# Mutations in a minibinder against a Caenorhabditis protein

The target was the NADH-rubredoxin oxidoreductase C-terminal domain-containing protein from Caenorhabditis, or possibly one domain of it.

Target sequence: MLSHAEQVVLLGDYKPERQEKGSWRIVERIVDDEQYVRCVVVEHKVVGAMLIGETDLEETMENLILNKTNIAHVEEVFLDPDVDIDDYFD

Starting binder sequence: PSSEEAKELLKELLKILRLFIRAEKKGPSKKEFEELFEEIMRRLYRIGDDDYLERLRSVFGDEDKSSEDVYFDILDTLIDVYVRVKKELERQ

Predicted complex (target, then binder):
């Protein structure tokens, strides 16, 4: 397994095309030249994630996917760069 | 490709991905987006995978898709190329 230098992490169903039409939405986090995170959300749950650059959110995204955590209450803000995402989830 | 060639391709692909994401964040005009796409195609040509080049041309030329859908389809295609090259490297 590669070290912390890994710059692309793909989790779960990270492509929206794999989902039923009309059932999904995309939430993105973009930090200038440092980090891109894209989540595929279905029924208020993260079903997949794509992380490019800084991958420090990998464990959090993996837990959201595996635990099928309902994010309806924070769906619009949980990827905001100024938000500590772990404050919303355990 | 050799192990060294695969490593160089992954680095170039990562630069292309970052270029594309950064440019889209700026909210490019249609003309600026077309210029960005052609630059990406020029860089990808050196990778030599004609199937992905044709796929990108098809996605970019699809008049029935919104600009946002085209953006995500291009990004997904670039990721598919990255994954393929990464898997080749890991086999070596």
């Amino acid at each position: 397994m590669l070290s912390h230098a890994e710059q692309v992490v793909l989790l779960g169903d990270y492509k929206p095309e794999r989902q039923e039409k009309g059932s999904w939405r995309i939430v993105e986090r973009i930090v200038d030249d440092e980090q891109y995170v894209r989540c595929v959300v279905v029924e208020h749950k993260v079903v997949g994630a794509m992380l490019i650059g800084e991958t420090d959110l990998e464990e959090t995204m993996e837990n959201l996917i595996l635990n099928k955590t309902n994010i309806a209450h924070v769906e619009e803000v949980f990827l905001d760069p100024d938000v500590d995402i772990d404050d919303y989830f355990d | 490709p050799s192990s060294e060639e695969a490593k160089e391709l992954l680095k170039e692909l990562l630069k292309i991905l970052r270029l594309f994401i950064r440019a889209e964040k700026k909210g490019p005009s249609k003309k600026e987006f077309e210029e960005l796409f052609e630059e990406i195609m020029r860089r990808l040509y050196r990778i030599g995978d004609d199937d992905y080049l044709e796929r990108l041309r098809s996605v970019f030329g699809d008049e029935d898709k919104s600009s946002e859908d085209v953006y995500f389809d291009i990004l997904d295609t670039l990721i598919d190329v990255y994954v393929r090259v990464k898997k080749e490297l890991e086999r070596q």

Nothing was measured in the lab: structures and outcomes alike were computational predictions.

## Round 1: I21V

The starting binder was the first template, the running best on which mutations were made. Its I21, in helix 1, rested against target I30 and Y36. With I21V, binding would probably be severely compromised.

Valine kept Y36 but lost I30, while binder K25 lost both I30 and its salt bridge to target D32. Isoleucine's extra carbon probably helped fill this hydrophobic patch and seat the helix.

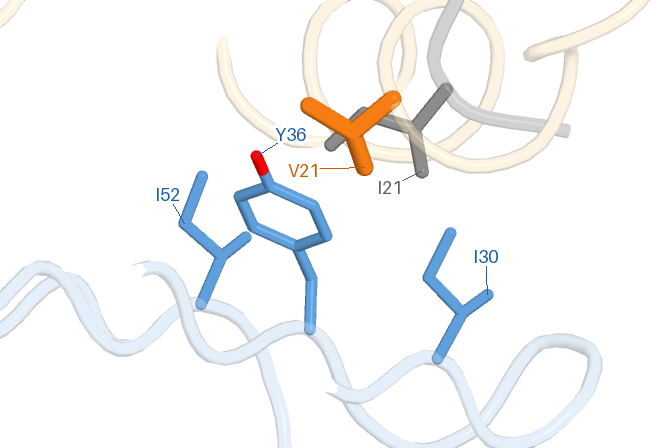
I21V near target I30, Y36 and I52, with the old side chain gray, the new one orange and target residues blue. Here and below, any dashes link polar atoms that lie close in one sampled model; only those that persist from model to model count as bonds in the text.

## Round 2: F72P and V83I

In helix 4, F72 lay against target I26, E28 and R38, while V83 grazed target L10. Set against the template, the double variant was predicted to be a much weaker binder.

I83 packed against L10, but P72 only brushed I26 and R38. Proline offers little surface and can disturb a helix, making it the likelier cause, although neither mutation was tested alone.

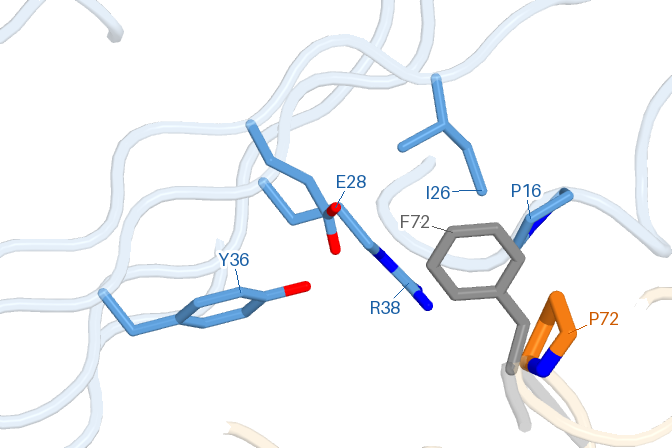
F72P near target I26, E28 and R38.

## Round 3: D80S

D80, in helix 4, formed a salt bridge with target K15. The prediction for D80S was greatly weakened binding relative to the template.

The variant could not be placed reliably on the target. Serine has no charge to pair with the lysine, and losing the acid may also have left the repulsion between binder R55 and target K15 unbalanced.

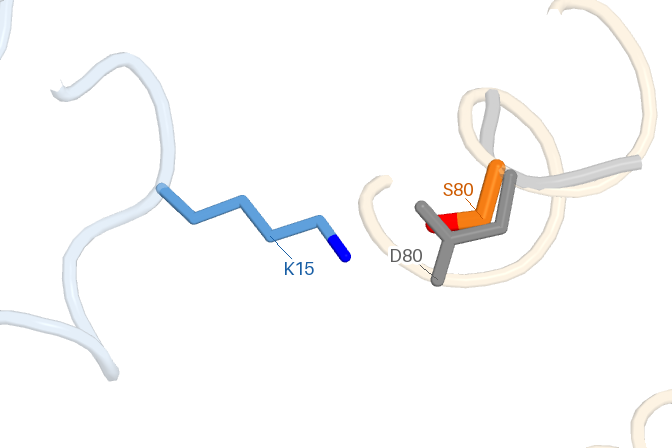
D80S near target K15, with the variant overlaid on the template's pose.

## Round 4: I21F and F72M

Binder I21 contacted target I30 and Y36, and binder F72 covered target I26, E28 and R38. Together, the mutations made for a worse predicted binder.

F21 kept Y36 but traded I30 for target I52, and M72 only skimmed target P16, W24, I26 and R38. Binder K25 again lost its salt bridge. Excess bulk at 21 or looser packing at 72 could explain the result.

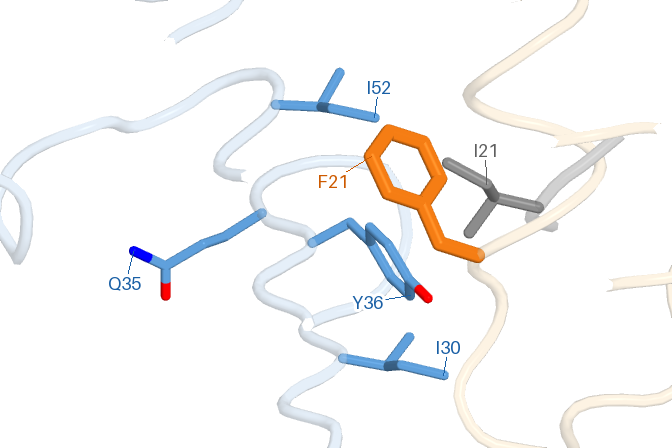
I21F near target I30, Y36 and I52.

## Round 5: Y71F

Y71, in helix 4, lightly touched target E28 and Y36. With Y71F, binding would probably be about the same, and the template was kept.

Phenylalanine made no lasting target contact, which suggests that the tyrosine hydroxyl contributed little in this template.

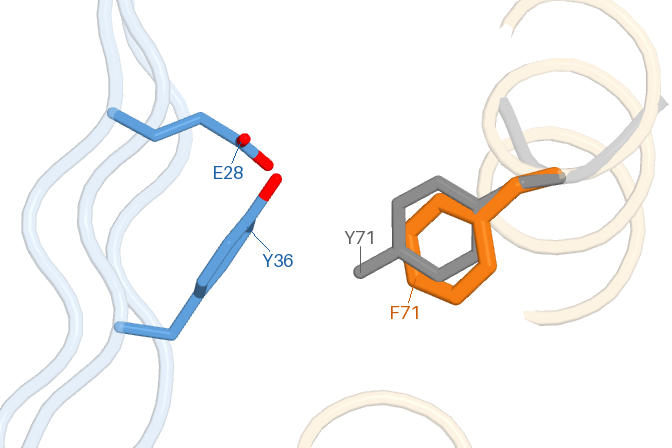
Y71F near target E28 and Y36.

## Round 6: F72L and D76H

Binder F72 sat on target I26, E28 and R38. One turn along, D76 leaned on target K15 and formed a salt bridge with R38. Compared with the template, this variant was modelled as a far weaker binder.

L72 only grazed target W24 and R38. H76 packed against target K15 and P16 and hydrogen-bonded to target E17 and R38. Helix 1 rearranged its salt bridges, and binder L75 left target Y36. The new contacts apparently could not replace the lost packing and charge pairing, though the mutations' effects were not separated.

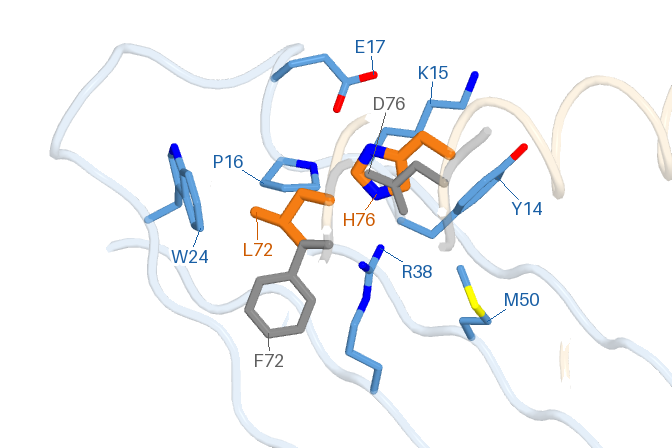
D76H and F72L near target K15, P16, E17, W24 and R38.

## Round 7: F72H

The ring of binder F72 lay between the target's hydrophobic I26 and its charged E28 and R38. For F72H, predicted binding was improved, and the variant became the template.

Histidine kept the packing against I26 and E28 and added a hydrogen bond to R38. A sizeable side chain with polar atoms probably suited these partly charged surroundings better than a purely hydrophobic one.

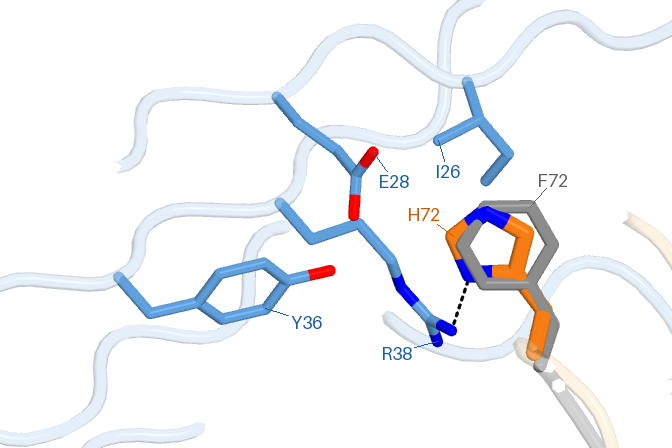
F72H near target I26, E28 and R38.

## Round 8: L14F and L75Y

In the new template, L14 of helix 1 touched target E6, and L75 of helix 4 nestled against target Y36 and M50. The two mutations made for a far worse predicted binder.

No dependable binding arrangement emerged, so new contacts could not be read. One or both aromatic rings may have been too large for the space a leucine had filled.

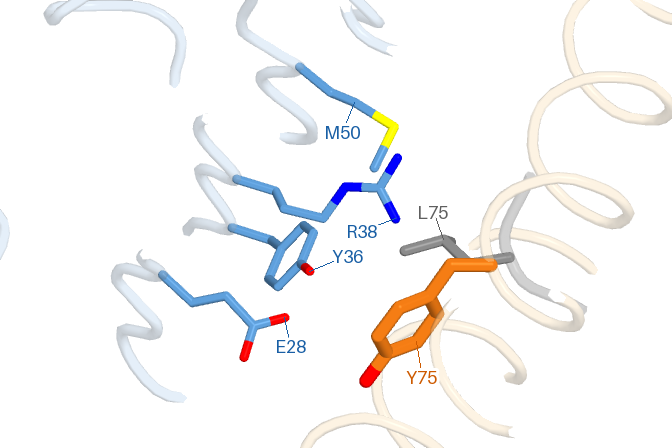
L75Y near target Y36, R38 and M50.

## Round 9: L17Q

L17, in helix 1, just reached target I52. With L17Q, binding would probably be compromised.

Glutamine made faint contact with target V8 and I52, so the contacts explained little. A polar amide may be costly beside these hydrophobic residues, or leucine may have supported the binder's own fold.

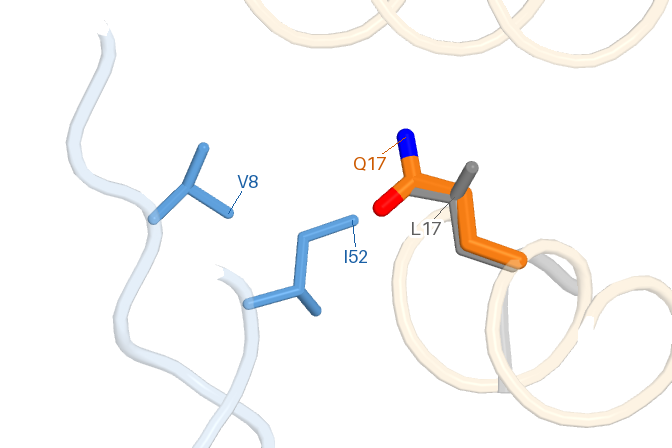
L17Q near target V8 and I52.

## Round 10: D76E

Binder D76 rested on target K15 and paired with target R38. Set against the template, D76E was a roughly equivalent binder in the prediction and was not carried forward.

Glutamate kept both interactions and also packed against R38. The negative charge appeared to matter more than side-chain length.

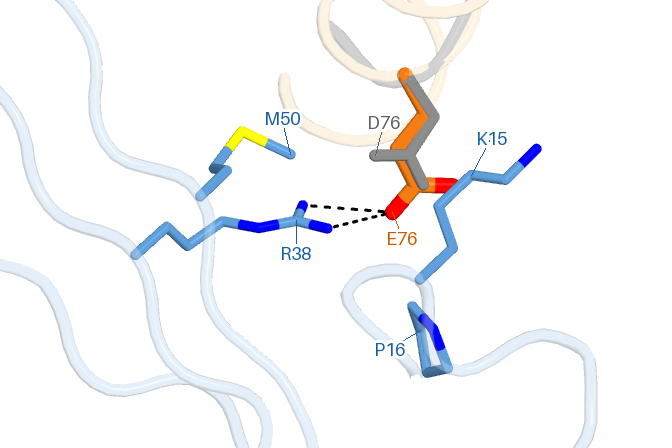
D76E near target K15 and R38.

## Round 11: H72R

Binder H72 contacted target I26 and E28 and hydrogen-bonded to target R38. The computed call for H72R was essentially unchanged binding, so histidine stayed.

Arginine lay against target P16 and W24 instead. Binder I21 picked up target I30, while binder L75 lost target M50. The hydrogen bond to R38 thus seemed dispensable when another polar side chain found alternative packing.

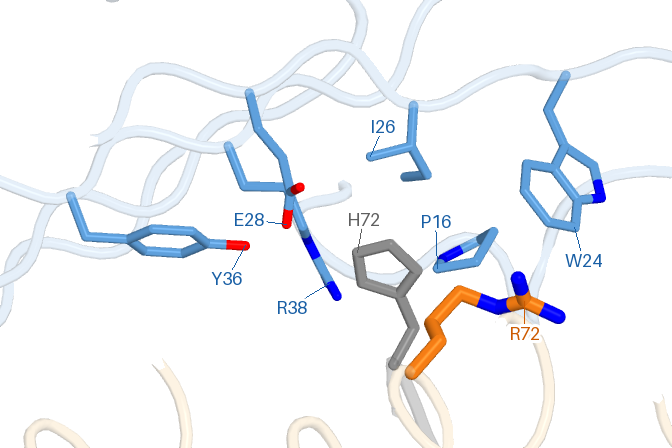
H72R near target P16, W24, I26, E28 and R38.

## Round 12: D80V

Binder D80 still held its salt bridge to target K15. D80V made for a much worse predicted binder.

Valine scarcely reached K15, and binder H72 lost its packing against target I26 and E28. With both a polar and a hydrophobic neutral replacement faring badly, the charge pair probably helped anchor helix 4.

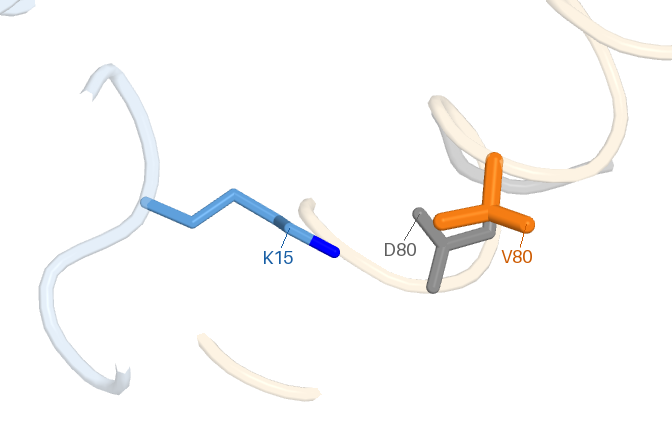
D80V near target K15.

## Round 13: R18F and E24H

In helix 1 of the template, R18 only brushed target A5, E6 and D33, and binder E24 had no persistent target contact. With both mutations, binding would probably be improved. This variant, still carrying F72H, became the template.

F18 settled against target D33, E34, Q35, Y36, I52 and G53, while H24 remained unengaged. Binder I21 and R22 gained packing against target I30 and D32 respectively, and binder H72 lost target E28. The new ring probably filled an underused, partly hydrophobic site. However, neither mutation was isolated, and removing a negative charge near an acidic target surface may also have helped.

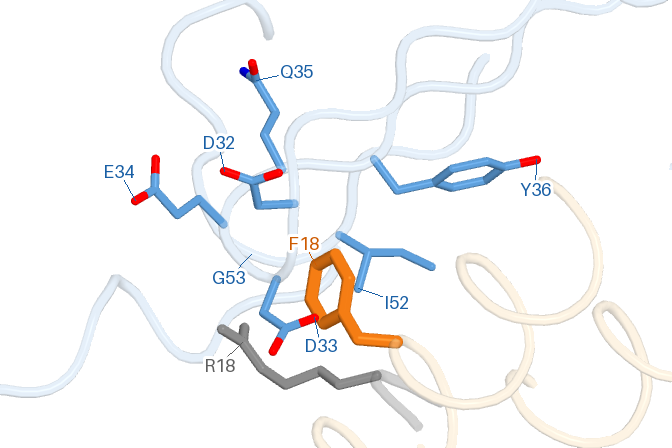
R18F near target D33, E34, Q35, Y36, I52 and G53.

## Round 14: K11D and D76F

K11, in helix 1, grazed target E6, while binder D76 touched target K15 and paired with target R38. Next to the template, the variant was predicted to be a weaker binder.

D11 made no stable contact. F76 spread over target Y14, K15, P16 and M50 but gave up the salt bridge, and binder Y71 lost a hydrogen bond to target E28. New salt bridges from binder K25 and K86 apparently did not compensate. Either the lost acid at 76 or the added one near E6 could have been responsible.

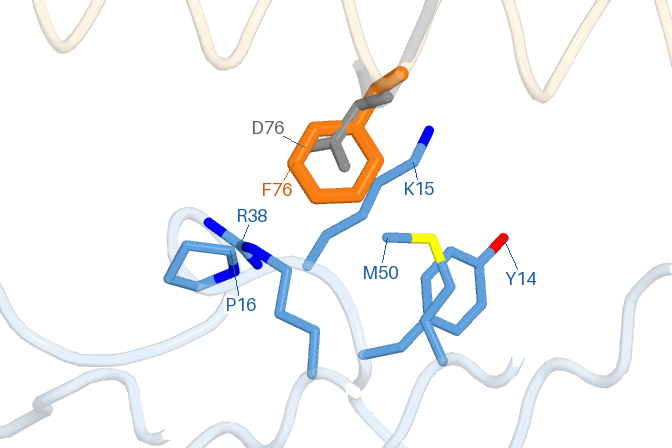
D76F near target Y14, K15, P16, R38 and M50.

## Round 15: L14H and I21V

Binder L14 lay against target E6, and binder I21 against target I30 and Y36. For the pair of mutations, predicted binding was weakened relative to the template.

Both new residues kept those partners, and binder L75 gained target R38, so the contacts did not explain the decline. Round 1 made valine a suspect, but L14H was never tested alone.

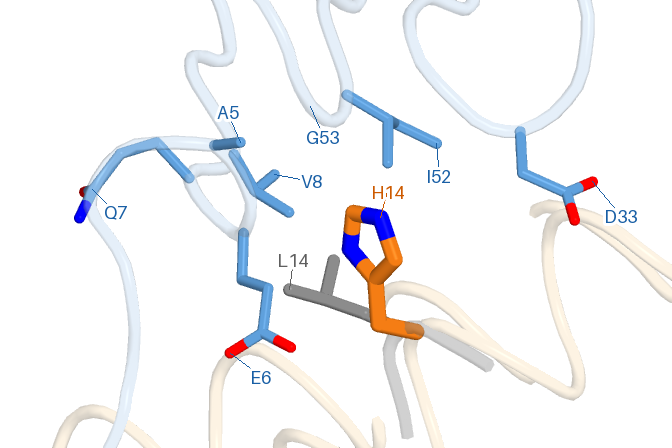
L14H near target E6, Q7 and V8.

## Round 16: K7R

K7, early in helix 1, had no regular contact with the target. K7R made for an essentially unchanged predicted binder, and the template was kept.

Arginine did not engage the target either, as might be expected of a charge-preserving mutation outside the interface.

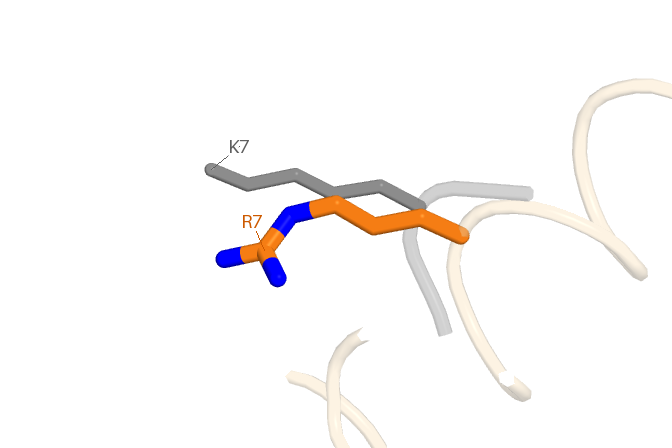
K7R, with no target residue near enough to be drawn.

## The final design and what the predictions favored

The best design carried F72H from round 7 and R18F and E24H from round 13. It was predicted to bind far better than the starting binder, with a confidently modelled interface.

Final binder sequence: PSSEEAKELLKELLKILFLFIRAHKKGPSKKEFEELFEEIMRRLYRIGDDDYLERLRSVFGDEDKSSEDVYHDILDTLIDVYVRVKKELERQ

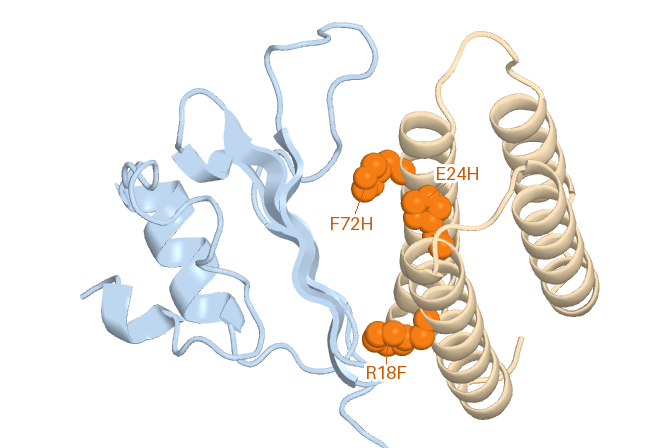
The final complex, with the target pale blue, the binder pale orange and the side chains of R18F, E24H and F72H as orange spheres.

The predictions favored hydrophobic side chains from helices 1 and 4 laid across the target's strands. In helix 1, that meant leucine at 17 against target I52, isoleucine at 21 against target I30 and Y36, and an aromatic ring at 18, tested only alongside E24H. In helix 4, L75 covered target Y36 and M50, while the unmutated I79 and Y82 extended the packing toward target V8.

Around this patch, the predictions favored aspartate at binder position 80 for target K15, either acid at 76 for target R38, and a sizeable polar residue, histidine or arginine, at 72. Conservative mutations at 7 and 71 made little difference.

They argued against neutralizing position 80, shortening 21 or making 17 polar. On the less certain evidence of paired mutations, they also disfavored removing the acid at 76, placing rings at 14, 21 or 75, and using proline, leucine or methionine at 72.